# Designing a nanobody against an Actinomycetes protein

The target is a bacterial transcriptional activator domain-containing protein from Actinomycetes, possibly just one domain of it. Its site is mostly helical, a mix of small hydrophobic, aromatic and charged side chains.

Target sequence: MLALYDLLYRVEPSPVVALNRVVAVAEVHGASAALEVLDGLAADPRLARQHRLHAVRAHLSERVGDLGGAREDYTEAAARSSNETERSYLLEQEARIAARMDQHPTGVGAQRRTS

Starting nanobody: QVQLVESVGGLVQPGDSLRLSCAASGPNFNPIGMAWFRQVPGKEREFVSHINRSGRTRYADSVEGRFTISRDSAKRTVYLQMNTLAPEDTAAYYCAAKLRPNIFFAEAEDYDSWGQGTLVTVSS

This is the structural model for those sequences.
Amino acid sequence: MLALYDLLYRVEPSPVVALNRVVAVAEVHGASAALEVLDGLAADPRLARQHRLHAVRAHLSERVGDLGGAREDYTEAAARSSNETERSYLLEQEARIAARMDQHPTGVGAQRRTS
Amino acid sequence: QVQLVESVGGLVQPGDSLRLSCAASGPNFNPIGMAWFRQVPGKEREFVSHINRSGRTRYADSVEGRFTISRDSAKRTVYLQMNTLAPEDTAAYYCAAKLRPNIFFAEAEDYDSWGQGTLVTVSS
């Protein structure tokens, strides 16, 4: 699977193939490795303009425990999406993460107050 | 060579129900997700419903509450139960399979294998 996407990307480096490869990297090497690959791709203007880059990063950020970053990226992906069903799905993911954070607040956010 | 074959559609009256099936044939068929799309002539294929490998379902807003996607993994078959049909549901319905890793589901480009399509006509 990953080897197939590596080959496809060398032959035809398109935004669709590049993002699918990142997801395949996450399946084989984990979300942290995939985020490194995605960061390298974020400099490409075609990928940086697509809402799907934000959605892939949100998905990976959640897997590594960065819930705040994931929420920001889901919101950004939804704002850029022209597909109503996909936009609804992305907002649903943001809301799911937000609800989990509100029900299980860590000490970090509450402890930022000096009082 | 994976092949997807939809059941015969039909001509129905407004308010009727119809169930479509899509059978997969071919070696090594192990999709990440299955979907139904529909197309009115002169328009692009429109997302209808998706079911992933774990059984989680998604629906277009226009069909949610009326249509139900399901699957029978033993028979390698996905179904679309369409209730309360209206003239705006008239379209060619296509079964599709997502074979490559992809977290998206709502665009035709997200799918790697397609059926031939089957016509559903809801008279006005």

Every structure and binding outcome here is computed, not measured. Numbering runs sequentially along each chain and follows no antibody scheme. All swaps are in the binder, and each design builds on the running best.

## 1. Phe104Leu + Asp110Leu

Is this design predicted to bind more tightly than the starting nanobody? No, far less tightly. In the binder's CDR3 loop, Phe104 lies against target Arg52, Ala55 and Val56, while Asp110 forms a salt bridge with Arg52. With leucines replacing both ring and charge, no reliable complex emerges, and either loss could be responsible.

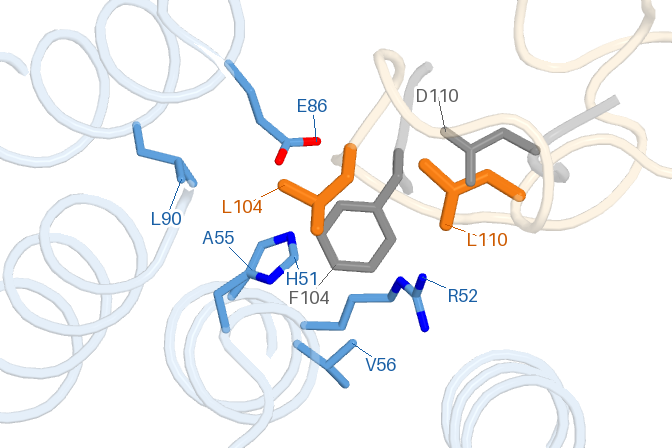
Phe104Leu + Asp110Leu near target Arg52 and Val56, with old side chains gray, new ones orange and target residues blue. The close-ups each come from a single predicted structure, whose polar contacts are dashed; the description keeps to bonds found in a majority of the models.

## 2. Ala106Val + Glu107Asp

Judge this pair: does predicted binding drop? No, it climbs sharply, and both swaps carry forward. Val106 trades alanine's backbone hydrogen bond to target Asn83 and contact with Thr85 for packing against Asn83 and Glu86. Asp107 gives up glutamate's hydrogen bond to Asn83 and forms a salt bridge with target Arg52. Elsewhere, binder Tyr59, Asn102 and Ile103 gain contacts, suggesting that the added bulk and shorter acid together seat the binder better.

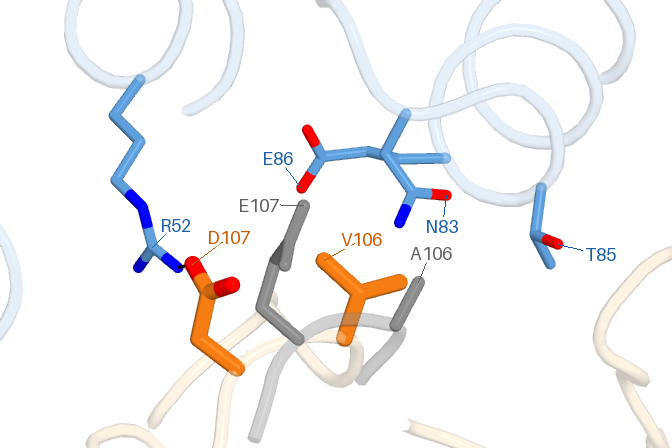
Ala106Val + Glu107Asp beside target Arg52, Asn83, Thr85 and Glu86.

## 3. Arg58Tyr + Pro101Tyr

How does this design compare with the running best in predicted affinity? It falls short. Tyr58 still meets target Tyr89, but a hydrogen bond replaces the salt bridge to Glu92. Tyr101 keeps target Val23 and leaves Ala24 and Glu27 to hydrogen-bond with His59. Binder Asn102 and Ile103 also lose packing, so the larger ring may displace its neighbors.

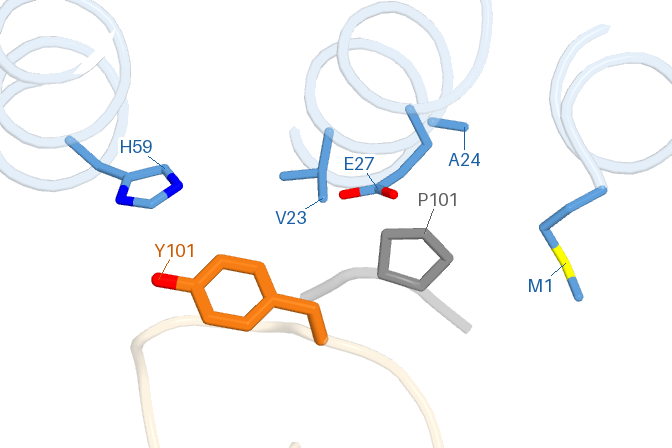
Pro101Tyr among target Val23, Ala24, Glu27 and His59.

## 4. Phe105Leu + Glu109Trp

Should we expect these swaps to boost binding? No, expect a steep decline. Leu105 retains target Tyr89, loses Thr85 and gains a backbone hydrogen bond to Glu86. Trp109 keeps glutamate's contact with target Val16 and adds Asn20. The binder shifts, making other contacts while its Pro101 and Asn102 lose packing, apparently a poor exchange.

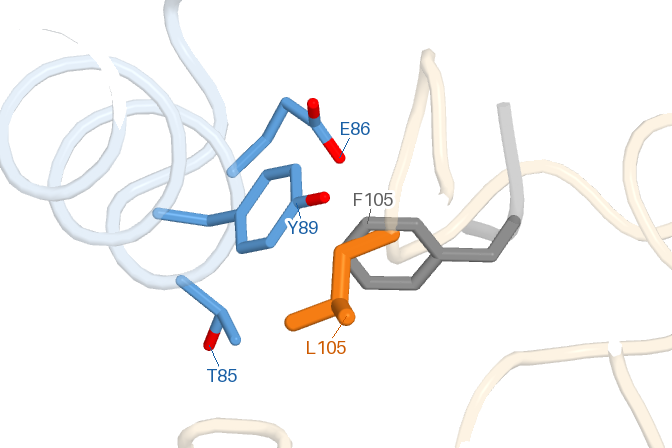
Phe105Leu beside target Thr85, Glu86 and Tyr89.

## 5. Ile103Leu + Val106Ala

With these swaps, does the modelled binder hold on any differently? Yes, it loses hold badly. Ile103 had nestled among target Val23, Ala55, Val56 and His59, and Val106 against Asn83 and Glu86; now the binder has no dependable placement. Both positions remain hydrophobic, so shape and size probably matter.

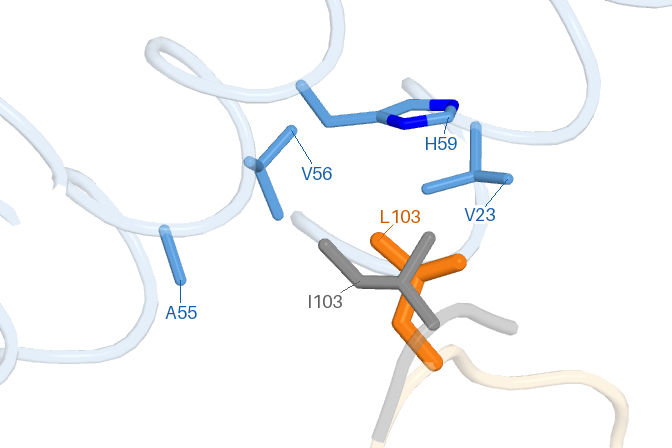
Ile103Leu among target Val23, Ala55, Val56 and His59.

## 6. Arg56His + Asp110Gln

Does this pair give tighter predicted binding than the running best? No, much weaker. Binder Arg56 and Asp110 had formed salt bridges with target Glu92 and Arg52, respectively. Their largely neutral replacements yield no trustworthy complex, and we cannot divide the cost between them.

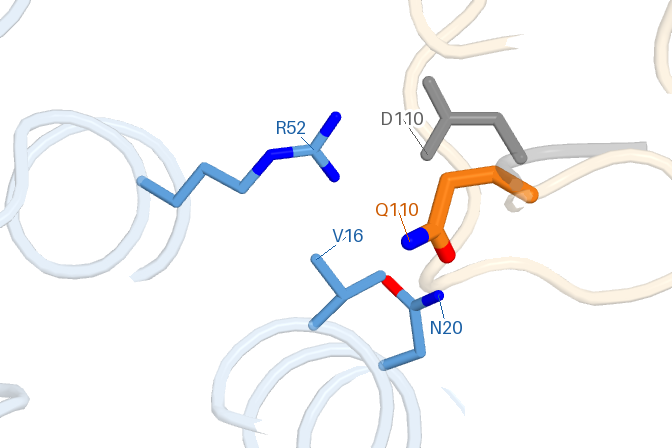
Asp110Gln, overlaid on the earlier pose, near target Val16, Asn20 and Arg52.

## 7. Tyr59Phe + Phe105Leu

Weigh these two: does computed binding drop? Yes, heavily, and the binder's position becomes uncertain. Tyr59 had hydrogen-bonded to target Thr85 through backbone, which phenylalanine could also do. Suspicion therefore leans toward losing the Phe105 ring from target Thr85 and Tyr89, though that swap is not tested alone.

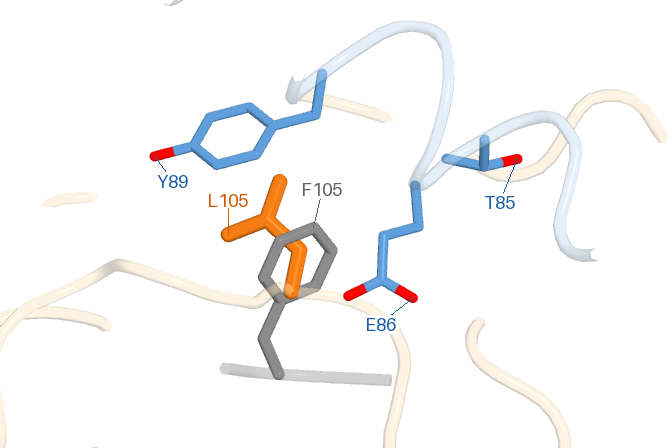
Phe105Leu with target Thr85, Glu86 and Tyr89.

## 8. Pro101Trp + Asn102Phe

Where does this design's predicted affinity stand against the running best? Far below it. Pro101 had rested on target Val23, Ala24 and Glu27, and Asn102 on Asn20. No convincing arrangement appears with the aromatics, perhaps because they crowd this helix or the loop needs proline's stiffness.

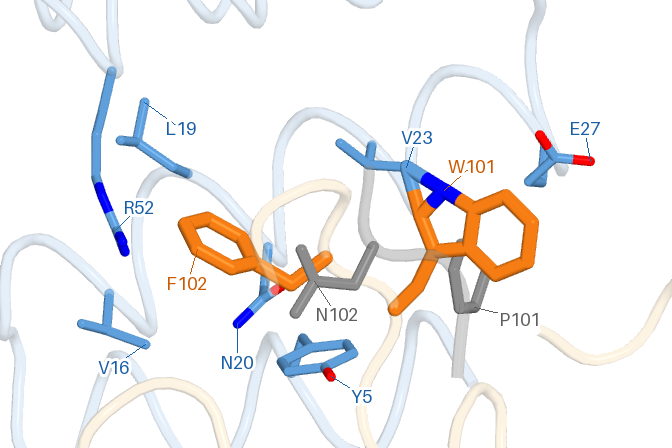
Pro101Trp + Asn102Phe near target Asn20, Val23 and Glu27.

## 9. Phe104His + Asp110Thr

Would you expect a boost from this pair? No, expect a large decline. Histidine offers a smaller, more polar ring where Phe104 met target Arg52, Ala55 and Val56, which may suit that partly hydrophobic surface poorly. Threonine also lacks the charge that paired Asp110 with Arg52. The new contacts are too uncertain to read.

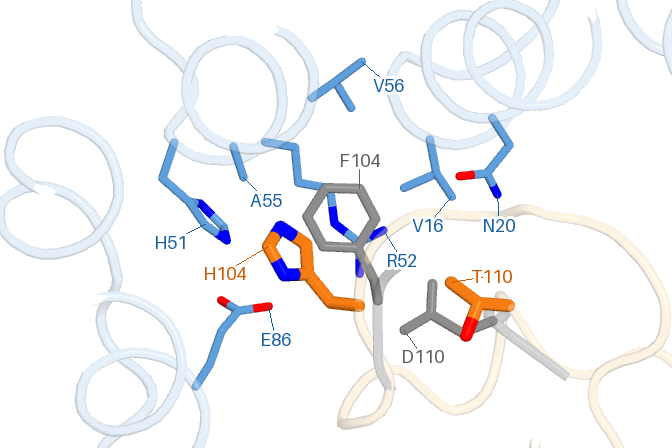
Phe104His + Asp110Thr, overlaid on the earlier pose, near target Arg52, Ala55 and Val56.

## 10. Tyr59Pro + Arg100Gln

If we swap these in, does the predicted grip change? Yes, the binder holds on better, and this becomes the running best. Pro59 only grazes target Thr85, where tyrosine made a backbone hydrogen bond, and neither Arg100 nor Gln100 contacts the target consistently. The contacts do not explain this gain.

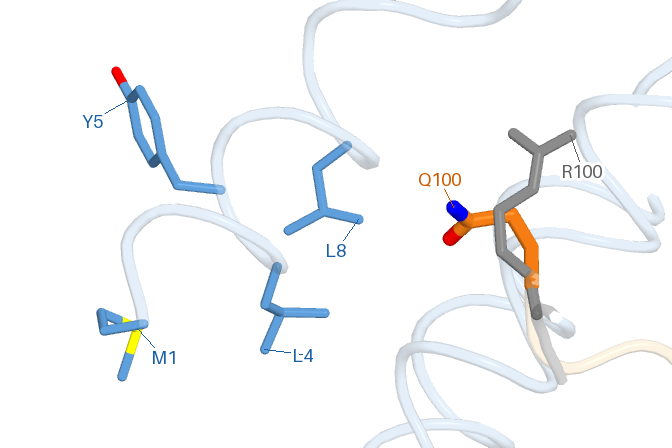
Arg100Gln with target Met1, Leu4, Tyr5 and Leu8.

## 11. Arg58Tyr + Asn102Ser

Is this design predicted to bind more tightly? No, about as tightly, so the running best stays. Tyr58 again keeps target Tyr89 and exchanges the Glu92 salt bridge for a hydrogen bond. Ser102 hydrogen-bonds to target Asn20, where asparagine simply packed, while binder Pro101 and Ile103 shed some packing. Gains and losses may cancel.

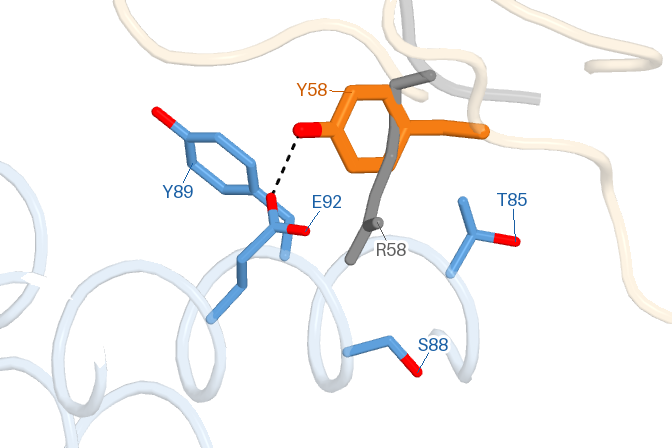
Arg58Tyr beside target Tyr89 and Glu92.

## 12. Phe105Tyr + Glu109Phe

Judge this design: does modelled binding drop? Yes, steeply, leaving no credible complex. Tyrosine adds a hydroxyl to the ring that lay against target Thr85 and Tyr89. Phenylalanine replaces Glu109, which by now touches target Val16 and pairs with Arg52. A poorly accommodated hydroxyl or the lost charge could explain it.

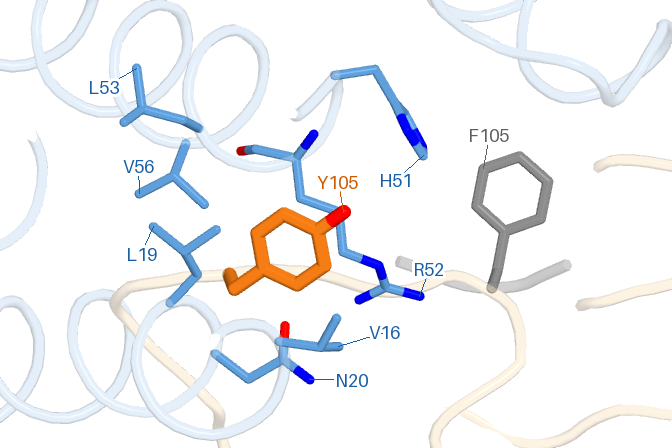
Phe105Tyr, overlaid on the earlier pose, with target Val16, Asn20 and Arg52.

## 13. Asn102Ser + Asp110Val

How does this pair compare in predicted affinity? It far outperforms the running best, and both swaps stay. Ser102 again turns packing on target Asn20 into a hydrogen bond. Val110 surrenders the salt bridge to target Arg52 and merely brushes Val16 and Asn20. Binder Phe104 exchanges target Ala55 for Asn20, binder Asp107 reaches target Val16, and binder Glu109 hydrogen-bonds to target Ser14.

Why might that bridge be dispensable? Binder Asp107 and Glu109 were already paired with Arg52, so removing a nearby acid may ease repulsion. Neither swap is isolated, however.

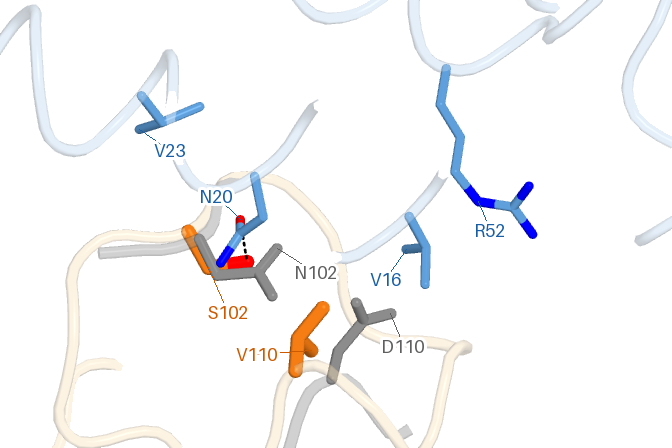
Asn102Ser + Asp110Val near target Val16, Asn20 and Arg52.

## 14. Arg56Tyr + Phe105Lys

Should we expect stronger binding here? No, a severe decline is predicted, with no clear placement. Tyrosine cannot reproduce Arg56's salt bridge to target Glu92, and lysine brings charge where Phe105 packed against target Thr85 and Tyr89. Both plausibly hurt.

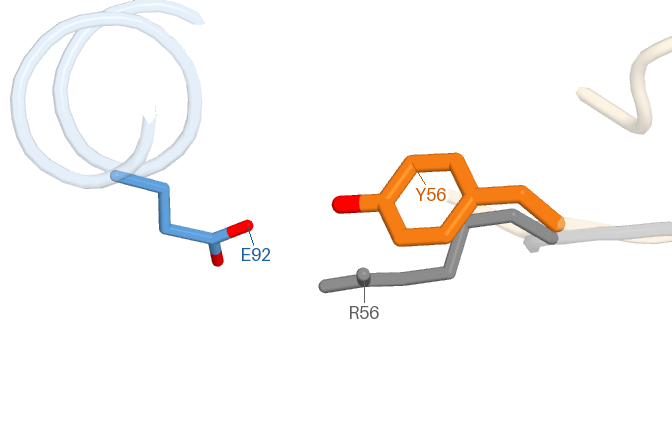
Arg56Tyr, overlaid on the earlier pose, beside target Glu92.

## 15. Ile103Thr + Phe104Asp

Do these swaps alter the modelled hold? Yes, it weakens greatly, and no reliable pose remains. Binder Ile103 and Phe104 had together covered target Val56 and its surroundings. A small polar residue and an acid probably favor water over that patch.

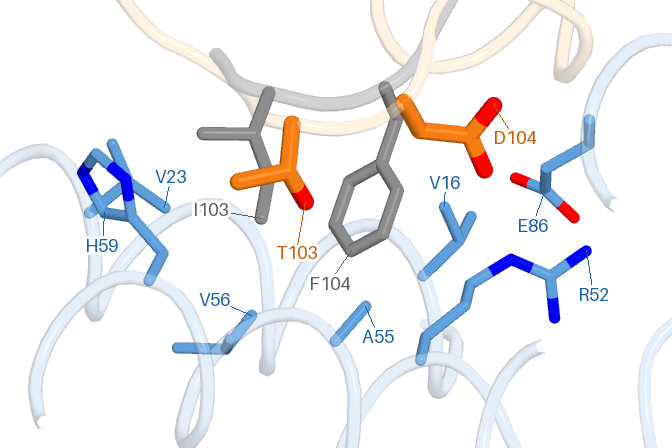
Ile103Thr + Phe104Asp, overlaid on the earlier pose, near target Val23, Arg52 and Val56.

## 16. Ile103Phe + Phe105Thr

Is computed binding tighter with this pair? No, far looser. Phenylalanine may overfill Ile103's niche between target Val23 and His59, while threonine may be too small to replace Phe105 against target Tyr89. Without a dependable complex, both remain guesses.

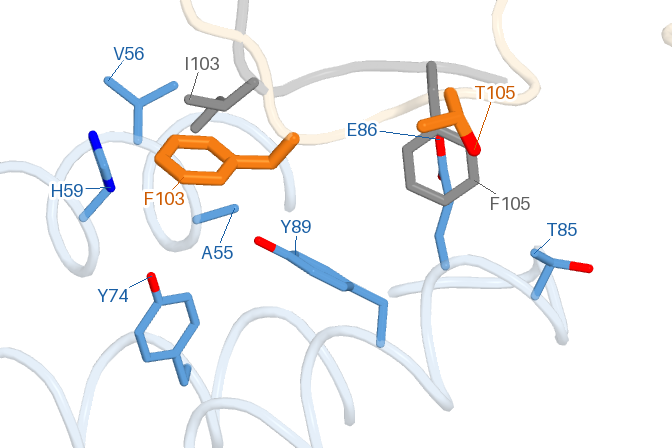
Ile103Phe + Phe105Thr near target Val56, His59, Thr85 and Tyr89.

## 17. Arg58Phe + Ile103Leu

Consider these swaps: does predicted binding drop? Yes, sharply. Phe58 retains target Tyr89 but loses the Glu92 salt bridge, without tyrosine's compensating hydrogen bond. Leu103 keeps target Val23, Val56 and His59 but loses Ala55, and binder Asp107 leaves target Val16. Lost charge and altered branching may both contribute.

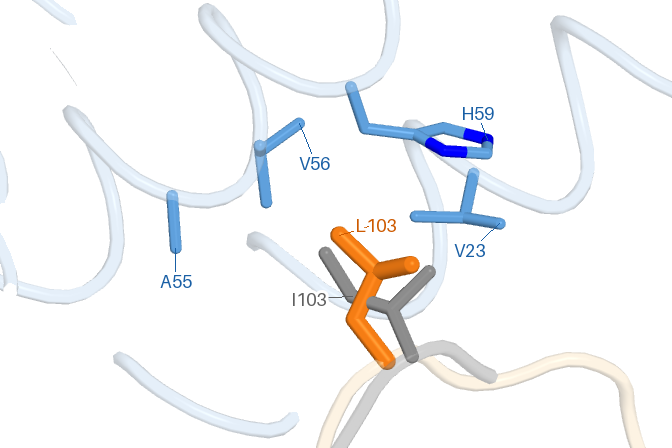
Ile103Leu against target Val23, Ala55, Val56 and His59.

## What does this target want?

The overall best is design 13, predicted to bind far better than the start. It carries Tyr59Pro + Arg100Gln + Asn102Ser + Ala106Val + Glu107Asp + Asp110Val.

Final nanobody: QVQLVESVGGLVQPGDSLRLSCAASGPNFNPIGMAWFRQVPGKEREFVSHINRSGRTRPADSVEGRFTISRDSAKRTVYLQMNTLAPEDTAAYYCAAKLQPSIFFVDAEVYDSWGQGTLVTVSS

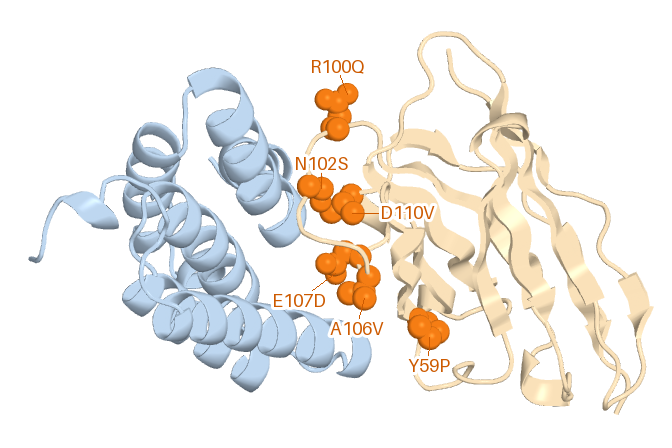
The final complex, with target pale blue, binder pale orange and changed side chains as orange spheres.

The predictions favor a closely fitted hydrophobic CDR3: Pro101 against target Ala24 and Glu27, branched Ile103 and aromatic Phe104 over target Val56, Phe105 on target Thr85 and Tyr89, and Val106 beside target Asn83 and Glu86. Around it, they favor binder Arg56 and Arg58 facing target Glu92, a short acid at binder 107 for target Arg52, and a small hydrogen-bonding residue at binder 102 for target Asn20. Binder Glu109 reaches target Ser14, while binder 110 need not be acidic.

They disfavor designs that reshape or add polarity to binder positions 103 to 105, put bulky rings at 101, 102 or 109, or remove Arg56. Because the swaps come in pairs, each single-position preference remains an inference.